# A helical minibinder against a thioredoxin domain-containing protein

The target was a thioredoxin domain-containing protein from Pseudomonadota. The site comprised a loop and neighbouring helical surfaces, approached by helices 1 and 3 of an 84-residue minibinder.

Target sequence: MRRCSLTTTWRSSLVALLAAALAACQPAGPKFKSTDITGADYGREFALFDHHGQARTLADFRGRAVILSFGFTHCPDICPTILADLAGAVASLGKDAERVQVLFVTVDPERDTRELLAGYVSAFDARFLGLYGDAEATARVAKEFKVFYEKRKAGDSYSVDHSAQSYVIDPKGRLRLFVRHDRIAADLPGDLRVLLAE

Starting binder sequence: DDDEKKKKKAFREYMKEMIKRAIKQYKRTKPTDDDEDEKLKKLLKKLKKLYKKGDNIKEFMKLYVKYFKKIRRRRKRIKKKKKQ

Computed backbone of the complex, before any changes:
């Protein structure tokens, strides 16, 4: 009886060890939930002003992960949703939130004055910066980051159709992630933790 | 002067547009909770007061974002009840 039980236990233990070893050898899943665009040949530079009036380039943010989003203050629903979700994602990092900088680039510089941008972005999170330039600088940064935008008539005024993705740039200034606007809350907190652990 | 006058007019037009949107969203997402409805009405009233003063875009945006978050939360609850 003991030897039959020991033999059965050894066979069961060997099968369990082999199953555990096979599970441990399974290929790791994707590193990020967002689209990994590391090595992309775009999104390397910008030259704009922040809502304090300071000239800014991407190099100014070395040492921090940068989240770059494009929008405008008159955007009815998608931009405030994006900024609320970004604020939640950054806040979820606790003290590591200070290792992240959110930049909101306006595609509507005619209406988005420094004061309006400052009030708008800081209402979501005090750490956020609004960025602006003239019409030519706006077109240049949008082209650099492959962001489409276009004025469209809206009643007696206008709206701006624009690409809604956010970009994540690592602390070394390398473009890393393409984040869909409807995936920020689900994907970005974990992705930021992975990125910052590198 | 003319630049400061244009800036104030732009802020008032922006606030007016945001209040119109807030009212529209309130009507579309009628409350299922009297306390939450009263909180939304109070915030809307504060937004209208700041619009009448016309001079504090920072406080206006702070309250608008607070309002927007409550409306968004209410929309999510309405969607959940419809699926049940």
């Amino acid at each position: 009886m003991r030897r039959c039980s020991l033999t059965t236990t050894w066979r069961s233990s060997l099968v369990a060890l082999l199953a555990a070893a096979l599970a441990a050898c399974q290929p790791a899943g994707p590193k990020f939930k967002s689209t990994d665009i590391t090595g992309a040949d775009y999104g390397r530079e910008f030259a704009l002003f922040d809502h304090h009036g300071q000239a800014r380039t991407l190099a100014d943010f070395r040492g921090r992960a940068v989240i770059l989003s494009f929008g405008f203050t008159h955007c009815p629903d998608i931009c405030p949703t994006i900024l609320a979700d970004l604020a939640g994602a950054v806040a979820s990092l606790g003290k590591d939130a200070e290792r992240v900088q959110v930049l909101f680039v306006t595609v509507d510089p005619e209406r988005d004055t420094r004061e309006l941008l400052a009030g708008y972005v800081s209402a979501f999170d005090a750490r956020f910066l609004g960025l602006y330039g003239d019409a030519e600088a706006t077109a240049r940064v949008a082209k650099e980051f492959k962001v489409f935008y276009e004025k469209r008539k809206a009643g007696d005024s206008y709206s701006v159709d624009h690409s809604a993705q956010s970009y994540v740039i690592d602390p070394k200034g390398r473009l890393r992630l393409f984040v869909r606007h409807d995936r920020i809350a689900a994907d970005l907190p974990g992705d930021l933790r992975v990125l910052l652990a590198e | 002067d003319d630049d400061e006058k244009k800036k104030k007019k732009a802020f008032r037009e922006y606030m007016k547009e945001m209040i119109k949107r807030a009212i529209k969203q309130y009507k579309r997402t009628k409350p299922t909770d009297d306390d939450e409805d009263e909180k939304l009405k109070k915030l809307l009233k504060k937004l209208k007061k700041l619009y009448k003063k016309g001079d504090n875009i920072k406080e206006f945006m702070k309250l608008y974002v607070k309002y927007f978050k409550k409306i968004r939360r209410r929309r999510k609850r309405i969607k959940k009840k419809k699926k049940q």

The target's loop ran from T73 to D77 and led into a helix bearing P80, T81, A84 and D85. Another helical stretch presented E115, L116, G119, Y120, A123 and F124.

All structures and outcomes were computed, not measured, with each effect judged by comparing predicted interfaces. Every design was built on and compared with the template, meaning the best design up to that point. Substitutions always refer to the binder.

## The helical surface and the adjoining loop

Design 1, M61->L, ranked higher than the starting binder and became the template. In helix 3, methionine and leucine both lay against target G119 and Y120, so the contacts did not explain the gain. The branched, less flexible leucine may have fitted this surface more readily.

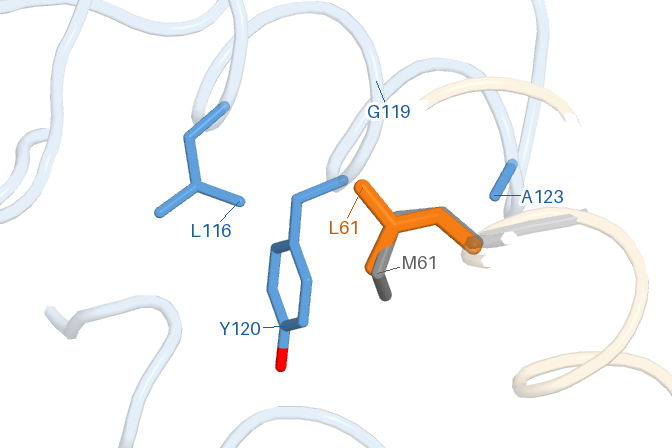
M61->L beside target L116, G119, Y120 and A123, with the old side chain in gray, the new one in orange and target residues in blue. Only one of the repeated predictions is pictured each time, with dashes for its possible hydrogen bonds; only those that persist from model to model count as bonds in the text.

Design 2, Y14->F/Q25->L/K69->R, was predicted to diminish binding and was set aside. Without its hydroxyl, residue 14 in helix 1 lost a hydrogen bond to the target T73 backbone, although the ring gained contact with Y120. L25 lost glutamine's faint contact with target P76, while R69 formed a salt bridge with target D85. The binder also shifted, breaking links from its K7 to target E115 and its R21 to target C75, so no single substitution could be blamed.

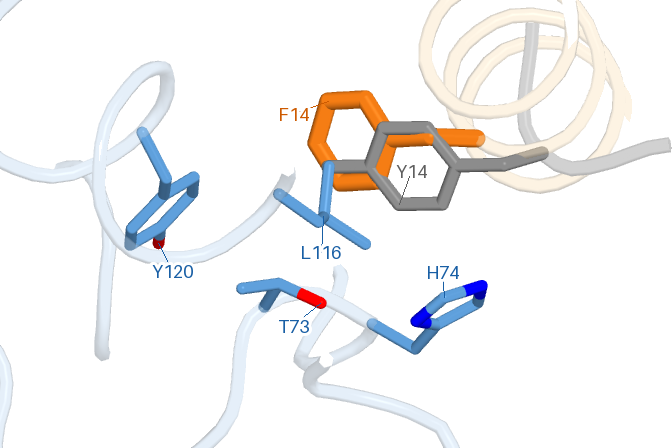
Y14->F with target T73, H74, L116 and Y120.

Design 3, R21->Q/I57->M/F68->V/K83->Q, ranked higher and became the template. Q21 still rested on target P76 but lacked arginine's hydrogen bonds to the H74 and C75 backbone. In helix 3, M57 and V68 only grazed the target, whereas their predecessors had lain against E115/L116 and P80/T81, respectively. Residue 83 stayed outside the interface. The gain may have come from an accompanying shift in pose, which brought binder F11 onto target L116 and G119, and binder Y14 onto target Y120.

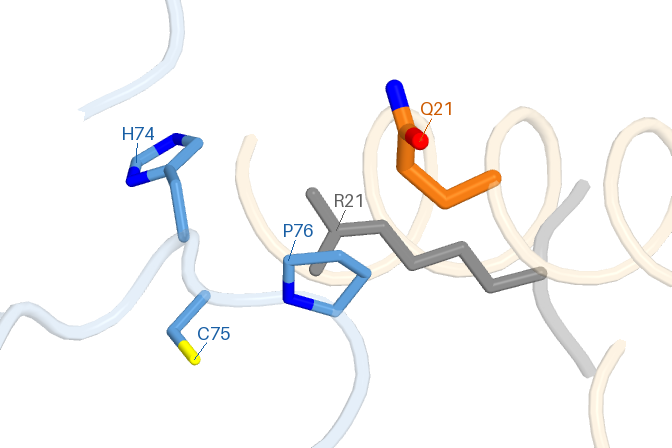
R21->Q with target H74, C75 and P76.

Design 4, Y14->L/K41->E/V68->L/R72->K, was expected to hurt binding and was not kept. L14 lost tyrosine's hydrogen bond to target T73 and its contact with L116. K72, in helix 3, lost arginine's salt bridge to target D77 and hydrogen bond to T81, suggesting that positive charge alone could not replace the longer guanidinium-tipped side chain. These losses plausibly outweighed the firmer contact of L68 with target D77 and P80. Residue 41, in helix 2, made no stable target contact.

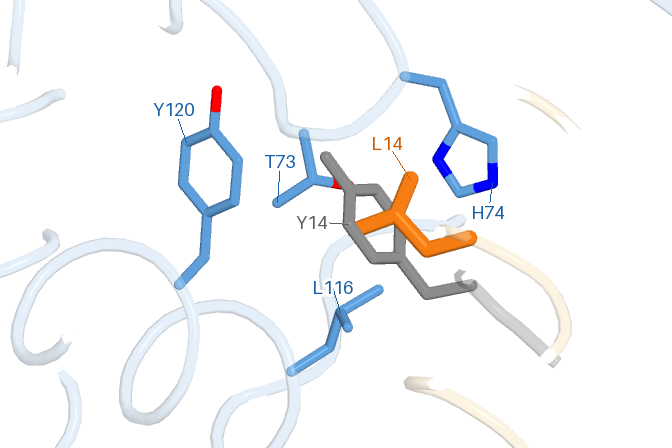
Y14->L with target T73, H74, L116 and Y120.

Design 5, F11->Q/M18->R/L61->W, ranked far lower, leaving the template unchanged. Polar Q11 abandoned the target L116/G119 patch that phenylalanine had covered. R18 added a hydrogen bond to the target H74 backbone, and W61 reached P80 while retaining Y120, A123 and F124. Uncovering the nonpolar patch was a likely cost, although the bulky tryptophan or the new charge could also have contributed.

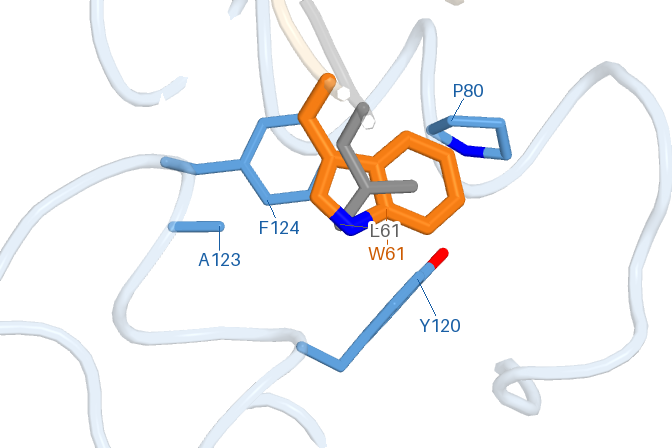
L61->W with target P80, Y120, A123 and F124.

Design 6, A10->I/Y14->F/R73->K, was predicted to boost binding and became the template. In helix 1, alanine had hardly reached target L116, whereas the larger I10 settled against both L116 and E115. F14 kept target T73, L116 and Y120 but gave up H74 and the backbone hydrogen bond. Binder residue 73 had no lasting contact in either form. Added nonpolar packing at position 10 was the likeliest benefit, though it was not isolated, and the hydroxyl at position 14 appeared dispensable here.

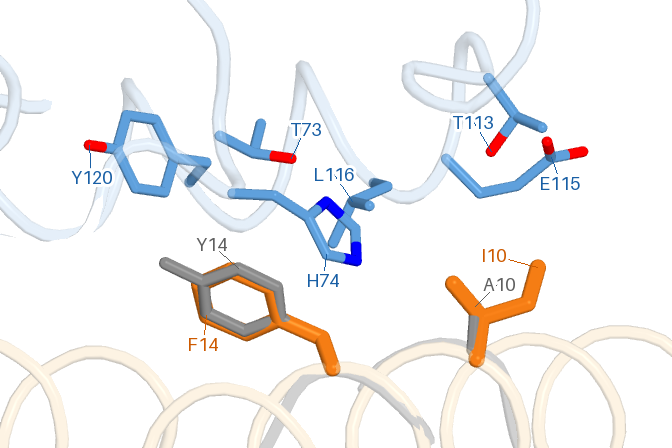
A10->I and Y14->F with target T73, H74, T113, E115, L116 and Y120.

## Around target H74 and P76

Design 7, Y64->Q, ranked about level with the template and was not adopted. Glutamine in helix 3 preserved tyrosine's hydrogen bond to the target P76 backbone but lost the ring's packing against P76 and P80. Binder M18 gained contact with P76, perhaps compensating, while binder Q25 lost its hydrogen bond there.

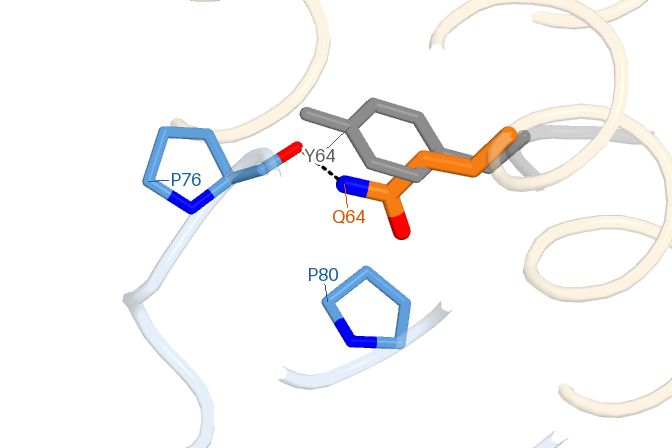
Y64->Q with target P76 and P80.

Design 8, E17->D/L40->M/K82->A, left predicted binding essentially unchanged, and the template stood. The shorter D17 in helix 1 stayed against target H74 and added a hydrogen bond to it, while binder K69 lost contact with target T81. Residues 40 and 82 remained away from the interface. The new hydrogen bond brought no evident net benefit.

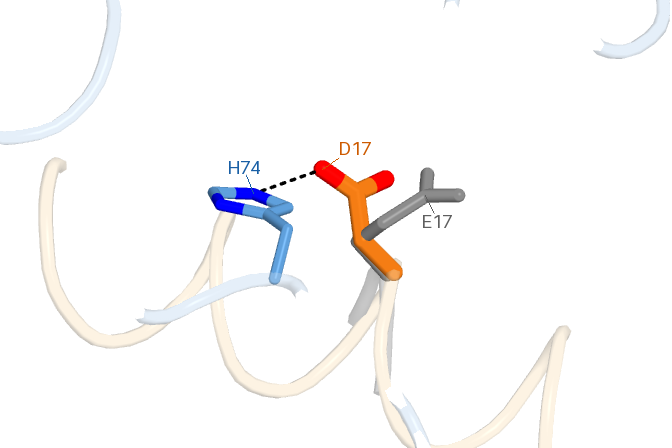
E17->D with target H74.

Design 9, K6->R/Y64->Q/K80->A, also ranked about the same and was not kept. R6 turned lysine's marginal contact with target E115 into a salt bridge, Q64 behaved as in design 7, and binder residue 80 made no stable contact. A charge pair at the edge of the site may have added little because water competes for both partners.

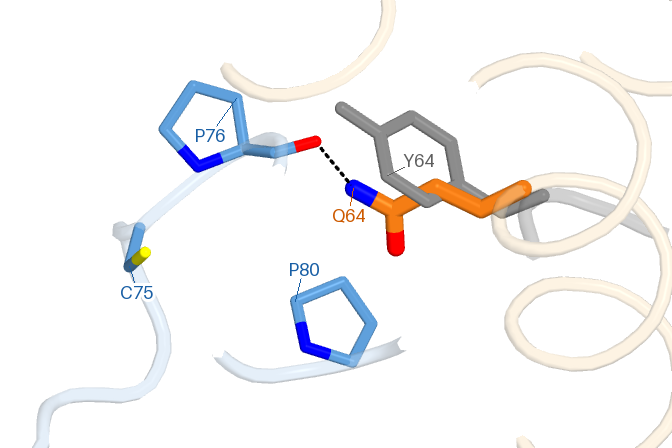
Y64->Q with target C75, P76 and P80.

## Helix 1 and its target contacts

Design 10, F11->V/F14->I/E17->M, was expected to hurt binding and was discarded. V11 no longer reached target L116 or G119. I14 picked up G119 and kept L116 and Y120 but left T73, which M17 now touched alongside H74. Small branched side chains probably covered this surface less well than the aromatic rings, although neither replacement was tested alone.

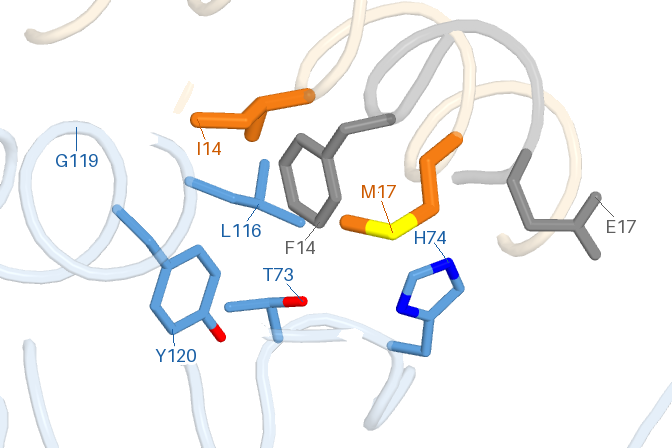
F14->I and E17->M with target T73, H74, L116, G119 and Y120.

Design 11, Q25->L, made no appreciable difference to the ranking and was not carried forward. Leucine could not reproduce glutamine's hydrogen bond to the target P76 backbone and merely brushed that residue. The bond therefore seemed to contribute little, consistent with designs 7 and 9.

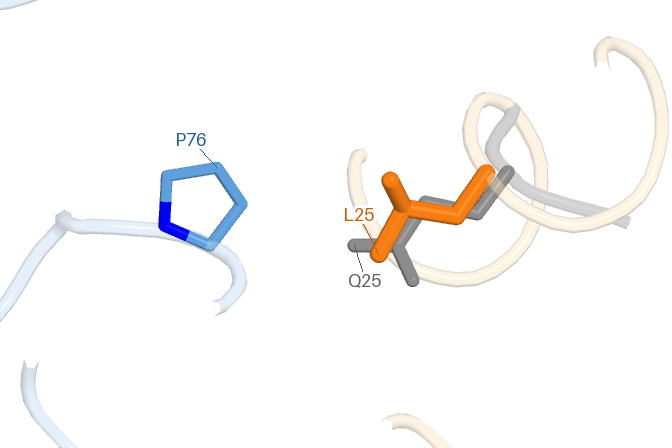
Q25->L with target P76.

Design 12, D2->G, ranked alongside the template, which was retained. Neither residue engaged the target from this position at the start of helix 1, so removing the charge had no obvious route to affect the interface.

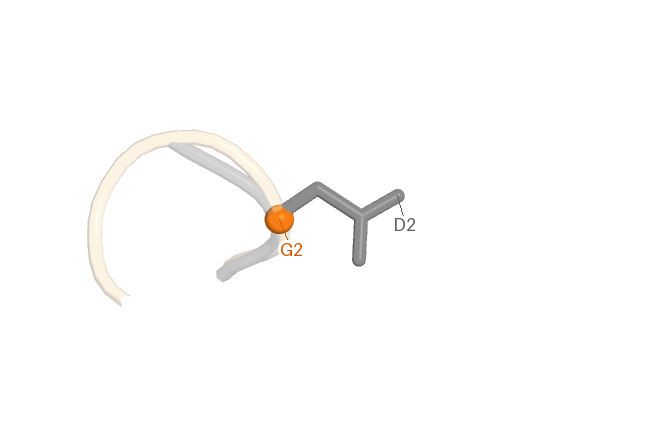
D2->G, with no target residue near enough to be drawn.

## Target E115/L116 and the D77 to D85 stretch

Design 13, I10->D/F14->Y/R72->L/R75->V, was predicted to diminish binding and was dropped. D10 lost isoleucine's contacts with target E115 and L116 and introduced a negative charge near the glutamate. L72 and V75 could not maintain the arginines' salt bridges to target D77, and L72 also lost the T81 hydrogen bond. Y14 recovered its hydrogen bond to target T73 and contact with H74, apparently too little to offset these losses.

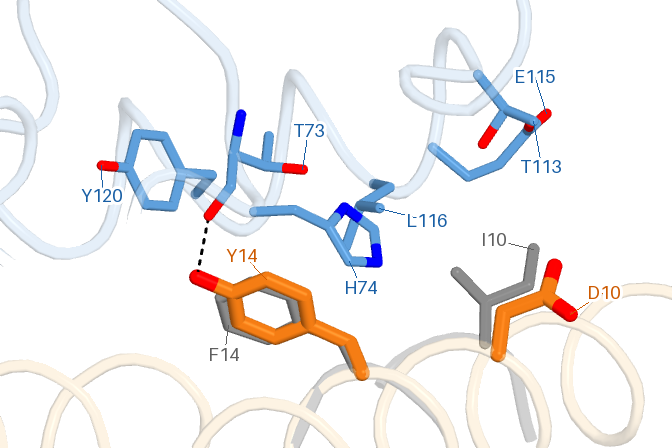
I10->D and F14->Y with target T73, H74, T113, E115, L116 and Y120.

Design 14, I10->V/E17->L/V65->I, ranked far below the template and was not kept. The shorter V10 held target L116 but lost E115, while L17 stayed on H74. In helix 3, I65 kept target P80 but traded A84 for F124. Binder K69 lost both target T81 and its salt bridge to D85, and binder Q25 lost its bond to P76. The larger residue 65 may have unsettled helix 3, but the contacts did not fully explain so large a drop.

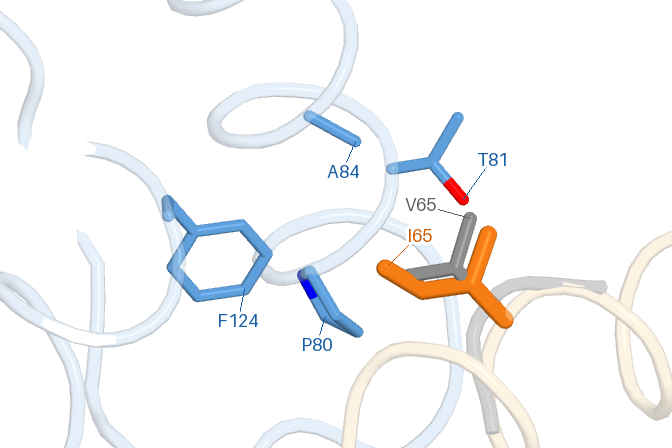
V65->I with target P80, T81, A84 and F124.

Design 15, F11->E/E17->D/R72->M, ranked lower, so the template remained. E11 left the target L116/G119 patch, while D17 stayed against H74. M72 touched target T81 and A84 but lacked arginine's salt bridge to D77 and hydrogen bond to T81. The pose shifted, pulling binder I10 off target E115 and L116. As E17->D had been tolerated in design 8, positions 11 and 72 were the likelier causes.

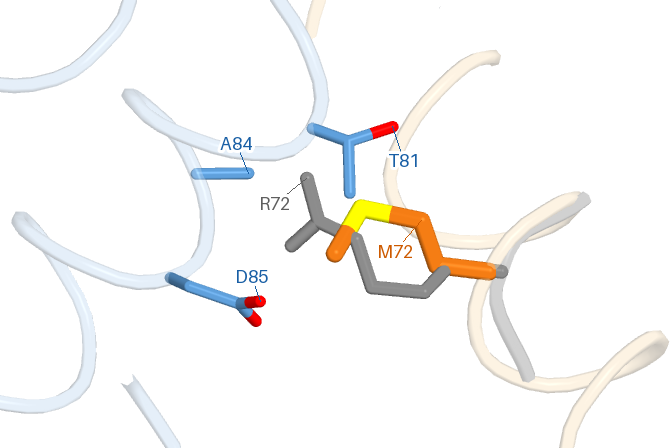
R72->M with target T81, A84 and D85, the old binder overlaid on the new pose.

## The complete interface

Design 6 was the best overall and ranked far above the start, with a confidently predicted interface. It carried A10->I/Y14->F/R21->Q/I57->M/L at position 61 (M61->L), together with F68->V/R73->K/K83->Q.

Final binder sequence: DDDEKKKKKIFREFMKEMIKQAIKQYKRTKPTDDDEDEKLKKLLKKLKKLYKKGDNMKEFLKLYVKYVKKIRKRRKRIKKKKQQ

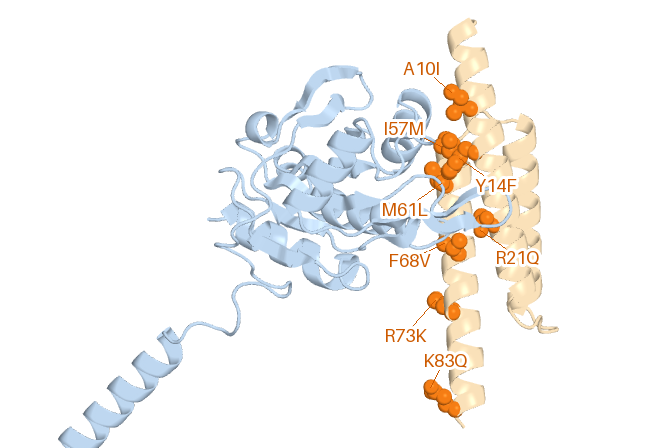
The final complex, with the target in pale blue, the binder in pale orange and side chains that differ from the start as orange spheres.

The predictions favored nonpolar coverage of target L116, G119 and Y120 by helix 1, with isoleucine at binder position 10 and aromatic rings at 11 and 14. On helix 3, they favored leucine at 61 against target Y120 and F124, and retained the small V65 against P80 and A84. Basic residues completed the interface, with binder R72 and R75 pairing with target D77, and binder K69 with target D85. Polar contacts from binder positions 6 and 25, and the ring at 64, mattered less.

The predictions argued against shrinking or charging position 10, removing the rings at 11 or 14, enlarging 61 to tryptophan or 65 to isoleucine, and replacing R72, even with lysine. Each of these changes came with other substitutions, so their individual costs remained inferences.